Target, bovine mitochondrial adrenodoxin: SSSEDKITVHFINRDGETLTTKGKIGDSLLDVVVQNNLDIDGFGACEGTLACSTCHLIFEQHIFEKLEAITDEENDMLDLAYGLTDRSRLGCQICLTKAMDNMTVRVPDAVSDARESIDMGMNSSKIE

Starting minibinder: NIRKVKGYIIALDNPIKVVLNRIDIYKKEGSKYARYRIRKLRRILRMQLWFFYRKIYEYNILAAQ

Predicted complex (target, then binder):
């Protein structure tokens, strides 16, 4: 657009497929996924209310370093996320800026490994 | 669509289990700080359960069609 109102974002899905779409500056990454109907299973299940970590995304280092400071509320929920990395944020809390044009974000792997569930302290069938 | 609703139900299962486990850990600790953290976690859990059961309700409606 003439106002540079939209930018391009690339999502690397769990299957390795790259989903490329446009989002309006100021929209969250959750808004981008929902509005463009991207096929990322289970993404944003709590609708951005910080009640889950299903909008967890992994950013490129140079983008991550310039993101707005994480709030205590986001950090508390992110700390509970599976597959946490040093470049992880919750996408519902990250709003698009012009500097993010053509950035790539990666969708973390789903929780499916029984050994990993045990490592998270879930070692009883009663927990399921 | 029913497949998308099912995906949300599946996606919420682990977050709920993680919160329940963290609450249990803090209950065993028993400190004033732990009680504070439990209150915050219970608020989160109530929201998680609301979404979880709402999605189950939506799934059941779609499955009955």
């Amino acid at each position: 657009s003439s106002s540079e109102d939209k930018i391009t974002v690339h999502f690397i899905n769990r299957d390795g497929e790259t989903l490329t779409t446009k989002g309006k500056i100021g929209d969250s990454l959750l808004d981008v996924v929902v509005q463009n109907n991207l096929d990322i299973d289970g993404f944003g299940a709590c609708e951005g209310t910080l009640a889950c970590s299903t909008c967890h995304l992994i950013f490129e280092q140079h983008i991550f370093e310039k993101l707005e400071a994480i709030t205590d509320e986001e950090n508390d929920m992110l700390d509970l996320a599976y597959g946490l990395t040093d470049r992880s944020r919750l996408g519902c809390q990250i709003c698009l800026t012009k500097a993010m044009d053509n950035m790539t974000v990666r969708v973390p792997d789903a929780v499916s490994d029984a050994r990993e569930s045990i490592d998270m302290g879930m070692n009883s069938s009663k927990i399921e | 669509n029913i497949r998308k609703v099912k995906g949300y139900i599946i996606a919420l299962d682990n977050p709920i289990k993680v919160v329940l486990n963290r609450i249990d850990i803090y209950k065993k600790e028993g400190s004033k700080y732990a009680r504070y953290r439990i209150r915050k976690l219970r608020r989160i859990l109530r929201m998680q359960l609301w979404f979880f059961y709402r999605k189950i309700y939506e799934y059941n409606i779609l499955a009955a069609q």

All structures and effects on binding here are computed predictions, not measurements.

## Trial 1

Problem: What do p.Tyr8Leu and p.Asn14Val, both in the binder's first helix, do to the starting design?

Solution: The pair is computed to be unfavorable, so the starting design remains the parent, the best design so far. Leu8 still touches target Gly42 and Ala45, and Val14 adds target Arg115 to its Val111 contact. However, binder Pro15 leaves target Cys52, and binder Arg22 loses its salt bridge to target Asp79. Neither change can be blamed alone.

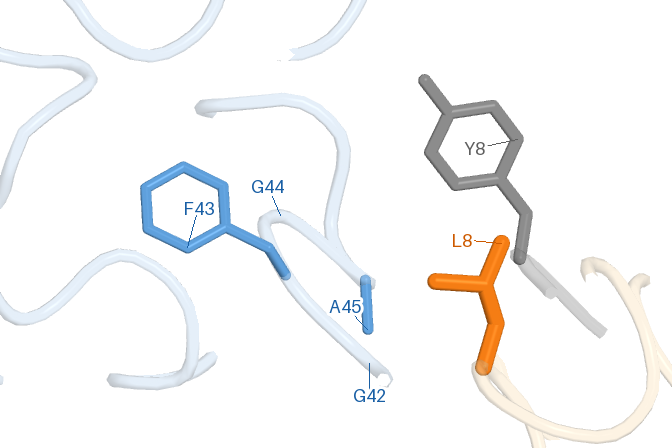
p.Tyr8Leu beside target Gly42 to Ala45, with the old side chain gray, the new one orange and target residues blue. Throughout, dashed lines are the polar contacts of just the one model drawn; the discussion ignores those that don't recur across predictions.

## Trial 2

Problem: How does p.Phe51Val, in the binder's second helix, fare?

Solution: It is expected to reduce affinity and is dropped. The aromatic ring spans target Cys46, Glu47 and Thr49, whereas valine reaches only Cys46, and the binder shifts. Valine is probably too short to cover this loop.

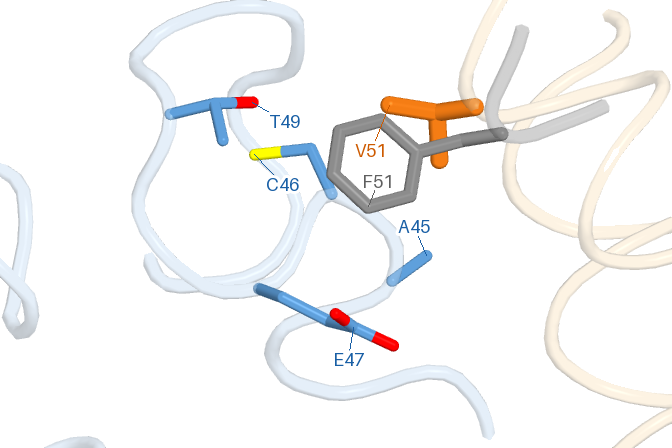
p.Phe51Val beside target Cys46, Glu47 and Thr49.

## Trial 3

Problem: What follows when p.Tyr8Asp replaces a binder ring with a short acid?

Solution: The change is computed to be favorable and enters the parent. Asp8 keeps target Ala45 but gives up Gly42, and binder Lys4 loses its hydrogen bond to target Asn37. These losses do not explain the gain.

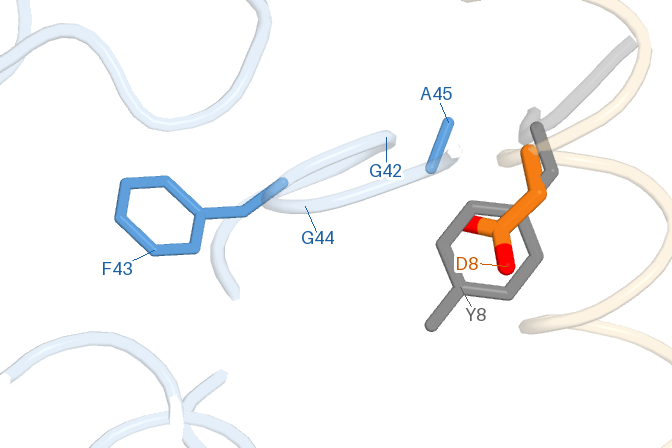
p.Tyr8Asp beside target Gly42 to Ala45.

## Trial 4

Problem: How does the binder respond to p.Gly7Gln, p.Leu12Asn and p.Arg22Phe in its first helix?

Solution: Affinity is expected to fall sharply, and the parent stays. In the parent, Leu12 rests on target Ala45, Gly7 grazes target Asp41 and Gly42, and Arg22 skims target Asp79 and Leu80. The variant cannot be placed reliably. Crowding at position 7 or lost hydrophobic packing at 12 is plausible, but neither is isolated.

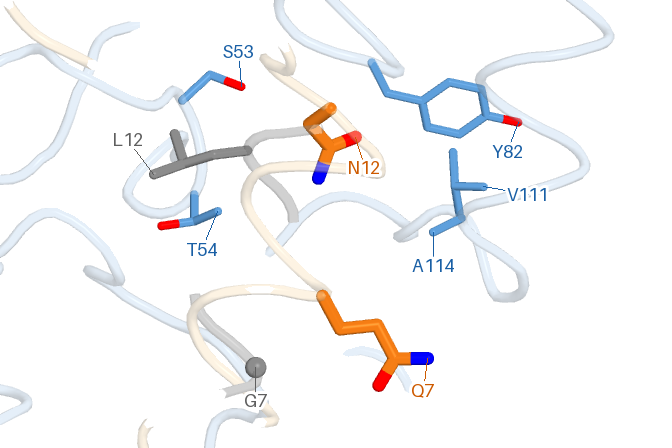
p.Leu12Asn and p.Gly7Gln, with the old binder overlaid on the new pose, near target Ser53, Thr54, Tyr82, Val111 and Ala114.

## Trial 5

Problem: What does p.Asn14His do in the binder's first helix?

Solution: It is expected to enhance affinity slightly and is carried forward. Histidine touches target Val111 just as asparagine does, while the binder repositions. The contacts offer no clear reason for the small gain.

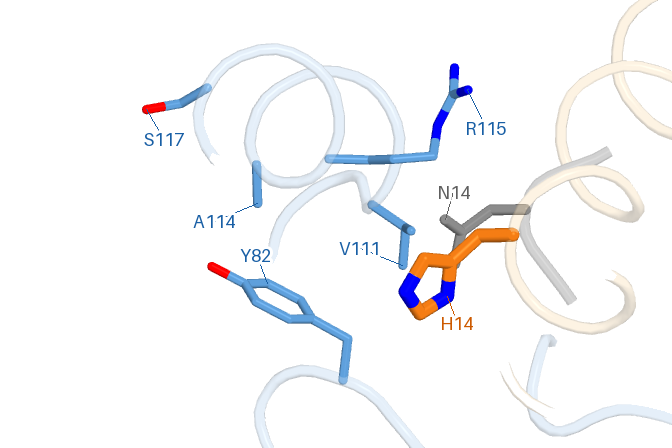
p.Asn14His near target Tyr82, Val111 and Arg115.

## Trial 6

Problem: What comes of combining binder changes p.Gly7Ala, p.Asp13Glu and p.Lys55Trp?

Solution: The set is computed to be about neutral and is not kept. Ala7 settles against target Asp41, and Glu13, unlike the unengaged Asp13, hydrogen-bonds to target Ser117 and the Ile118 backbone. In the second helix, Trp55 trades lysine's salt bridge with target Glu47 for packing there and a hydrogen bond to the target Ala45 backbone. Gains and losses may cancel.

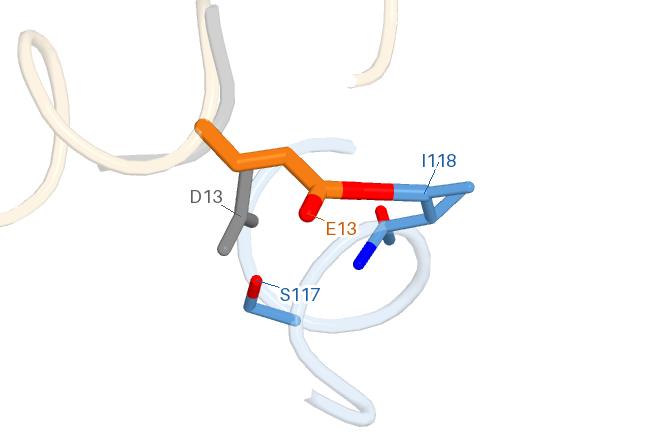
p.Asp13Glu near target Ser117 and Ile118, with the old binder overlaid on the new pose.

## Trial 7

Problem: How does p.Asp8His compare with the parent?

Solution: Predicted affinity hardly moves, so binder Asp8 stays. His8 retains target Ala45, adds Gly42 and hydrogen-bonds to the Phe43 backbone, while binder Lys55 slips off Ala45. Extra contacts need not improve a design.

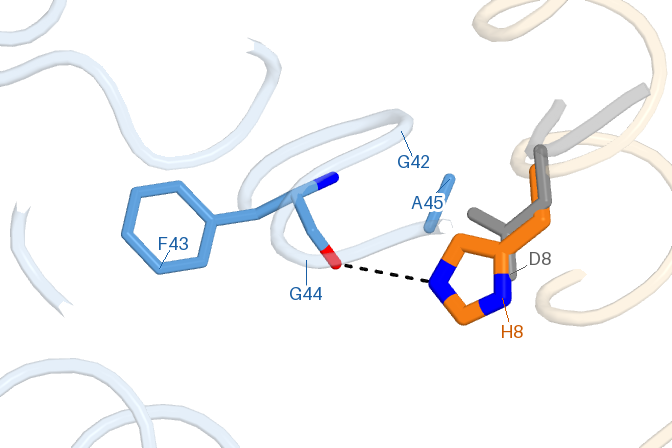
p.Asp8His beside target Gly42 to Ala45.

## Trial 8

Problem: What is the effect of p.Arg37Asn in the binder's second helix?

Solution: This change is computed to be unfavorable and is discarded. Arginine forms a salt bridge with Asp76 on a target helix, whereas the short, neutral asparagine finds no lasting partner, and the binder shifts. Lost reach may matter alongside lost charge.

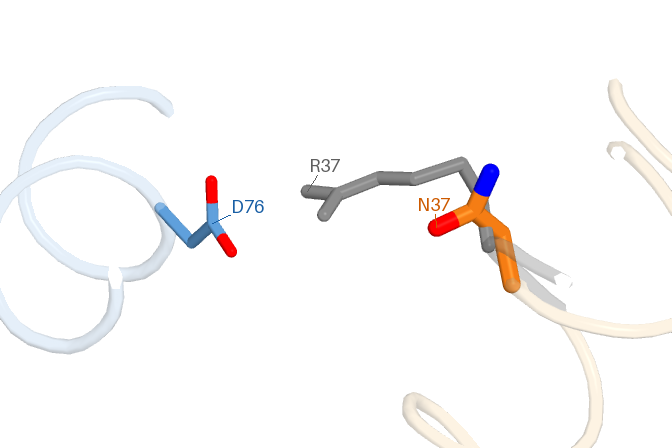
p.Arg37Asn near target Asp76.

## Trial 9

Problem: What happens when p.Lys17Phe puts a ring on the binder's first helix?

Solution: It is expected to reduce affinity greatly, and the parent stands. Lys17 has no stable target contact, but Phe17 lies against target Ala114 and Ile118. In the altered pose, binder Asp13 approaches target Asp113, and binder Phe51 leaves target Glu47. Charge repulsion and poorer loop packing may outweigh the new hydrophobic contact.

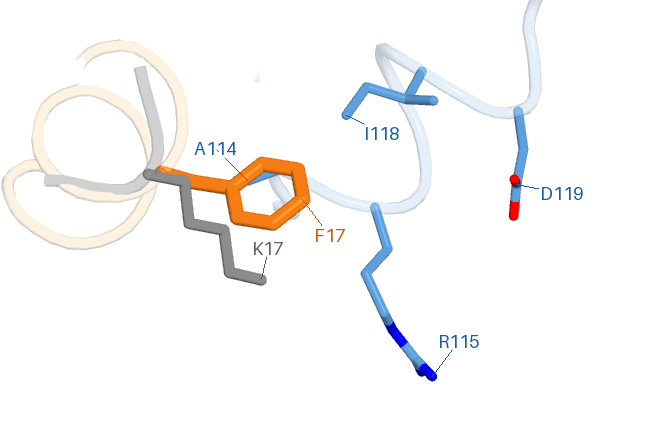
p.Lys17Phe near target Ala114 and Ile118.

## Trial 10

Problem: How do binder changes p.Asp8His, p.His14Asn and p.Ile44Thr fare together?

Solution: They are computed to be slightly favorable, and all enter the parent. His8 again adds target Gly42 and the Phe43 backbone, and Asn14 keeps target Val111. In the second helix, the smaller, more polar Thr44 holds target Ala51 but loses Met77. His8 alone is neutral in trial 7, and the source of this gain is unclear.

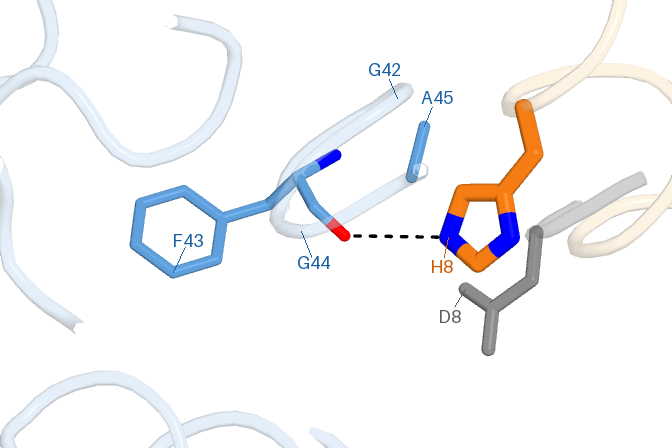
p.Asp8His beside target Gly42 to Ala45.

## Trial 11

Problem: What does p.Tyr53His do in the binder's second helix?

Solution: Little difference in affinity is expected, and the parent is retained. Although the pose moves, neither ring consistently touches the target, which probably explains the indifference.

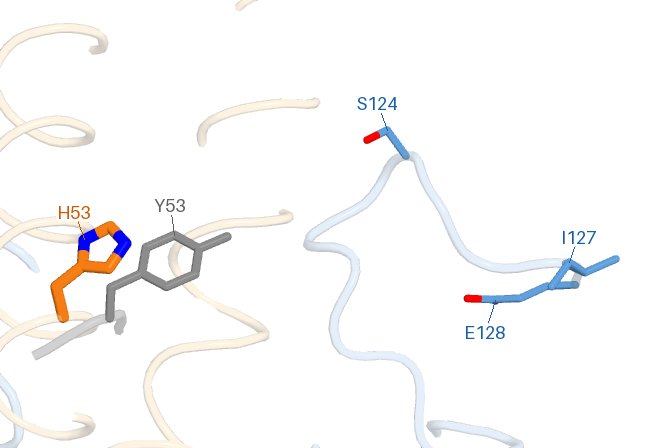
p.Tyr53His with target Ser124, Ile127 and Glu128.

## Trial 12

Problem: What results from a new lysine in each binder helix, p.Asn14Lys and p.Arg37Lys?

Solution: The pair is expected to reduce affinity and is set aside. Lys37 preserves the salt bridge to target Asp76, while position 14 moves from target Val111 to Asp113. The binder shifts, and its Pro15 leaves target Cys52. That rearrangement may be the cost, though neither change is tested alone.

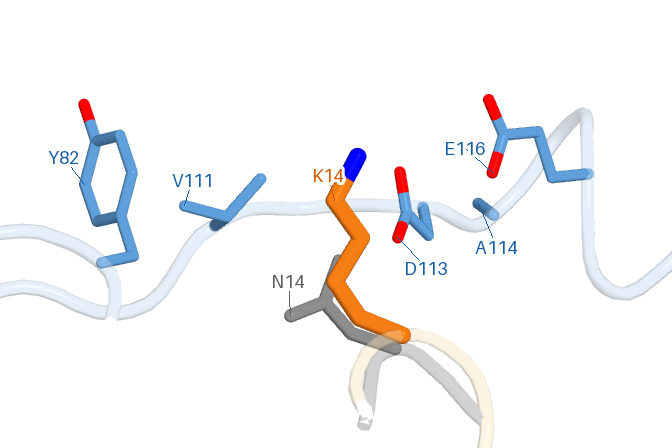
p.Asn14Lys near target Val111 and Asp113.

## Trial 13

Problem: How does the binder fare with p.Pro15Glu in its first helix and p.Phe52Tyr in its second?

Solution: The combination is computed to be strongly favorable and becomes the parent. Pro15 touches only target Cys52, whereas Glu15 lies along Cys52, Ser53 and Thr54 and hydrogen-bonds to the side chain and backbone of Ser53. The pose adjusts, and binder Thr44 regains target Met77. Neither residue at binder position 52 engages the target steadily. Glu15 is thus the likelier contributor, and removing proline may also steady the helix, but the changes are not separated.

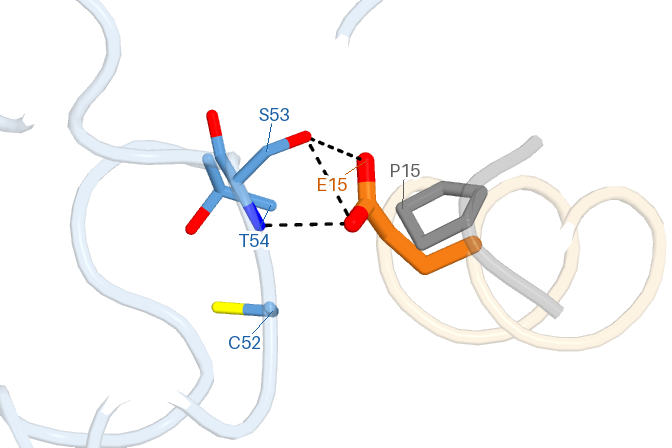
p.Pro15Glu beside target Cys52, Ser53 and Thr54.

## Trial 14

Problem: What follows from p.Gln48Tyr in the binder's second helix?

Solution: A large loss of affinity is expected, so Gln48 stays. Glutamine touches target Ala51 and hydrogen-bonds to its backbone. Tyrosine spreads over target Ala51, Cys52 and Met77 but forfeits that bond, while binder Glu15 loses Cys52 and binder Val18 and Arg22 lose target Leu80. The ring probably crowds a site suited to a slender amide.

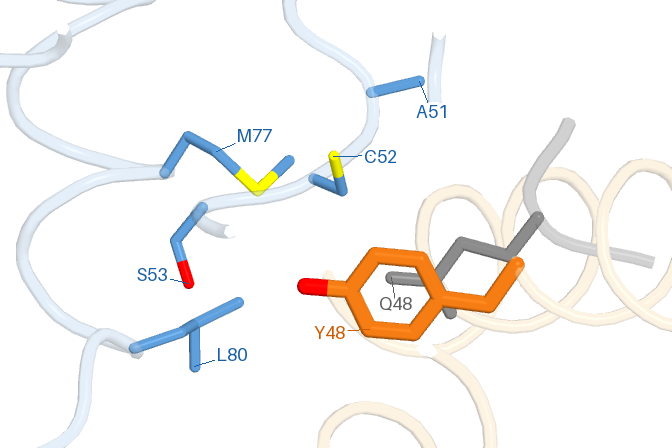
p.Gln48Tyr among target Ala51, Cys52, Met77 and Leu80.

## Trial 15

Problem: What do binder changes p.Glu15Asp and p.Arg37Met do together?

Solution: They are computed to be roughly neutral and are not adopted. Asp15 loses target Thr54 but preserves the Ser53 hydrogen bonds, suggesting that either acid can serve. Met37 gives up the salt bridge to target Asp76, so that bridge appears dispensable here, unless new contacts such as binder Ala11 with target Thr54 compensate.

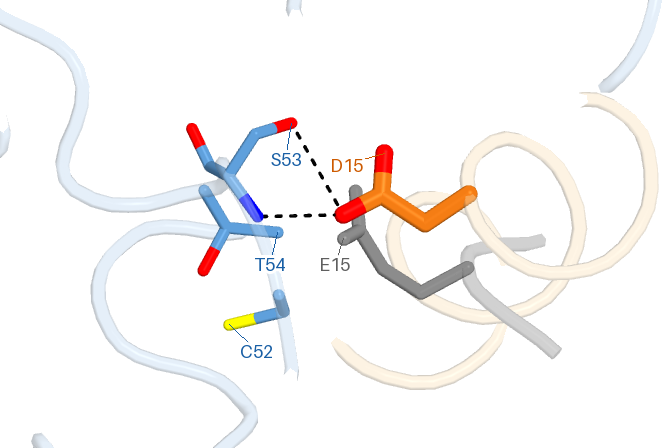
p.Glu15Asp beside target Cys52, Ser53 and Thr54.

## Trial 16

Problem: How does p.Arg22Val, in the binder's first helix, compare with the parent?

Solution: Expected affinity is essentially unchanged, and Arg22 remains. Valine loses the salt bridge to target Asp79 and only brushes Leu80. The shifted binder gains hydrogen bonds from its Lys4 to the backbone of target Asn37 and Leu38, which may offset the loss.

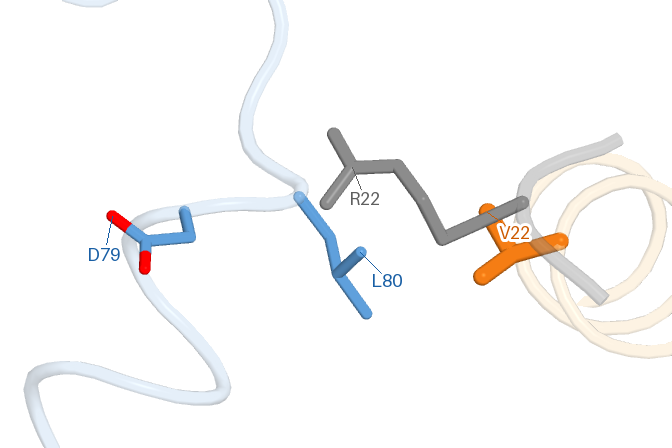
p.Arg22Val near target Asp79 and Leu80.

## What the predictions favor

The best design comes from trial 13 and is computed to be far more favorable than the start. It carries p.Tyr8His, p.Pro15Glu, p.Ile44Thr and p.Phe52Tyr.

Final sequence: NIRKVKGHIIALDNEIKVVLNRIDIYKKEGSKYARYRIRKLRRTLRMQLWFYYRKIYEYNILAAQ

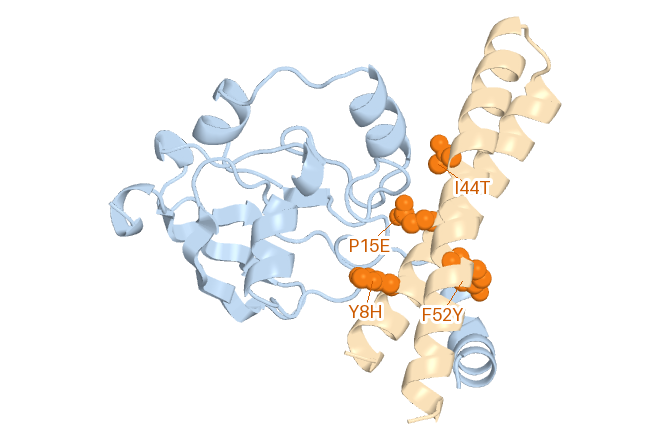
The final complex, with the target pale blue, the binder pale orange and side chains that differ from the start as orange spheres.

The predictions favor a binder that follows the target loop from Gly42 to Thr54. That means a slim hydrogen-bonding Gln48 against target Ala51, a broad Phe51 over target Cys46 and Glu47, and probably an acid at binder position 15 for target Ser53. Beside target Ala45, binder position 8 does better with aspartate or histidine than with tyrosine, and position 14 accepts asparagine or histidine at target Val111.

Binder Arg22, Arg37, Lys40 and Lys55 complement target Asp79, Asp76 and Glu47, although individual salt bridges appear replaceable. The predictions argue against phenylalanine at binder position 17, asparagine at 37, tyrosine at 48 and valine at 51, and more broadly against new bulk that gains contacts at the expense of the fit along the loop.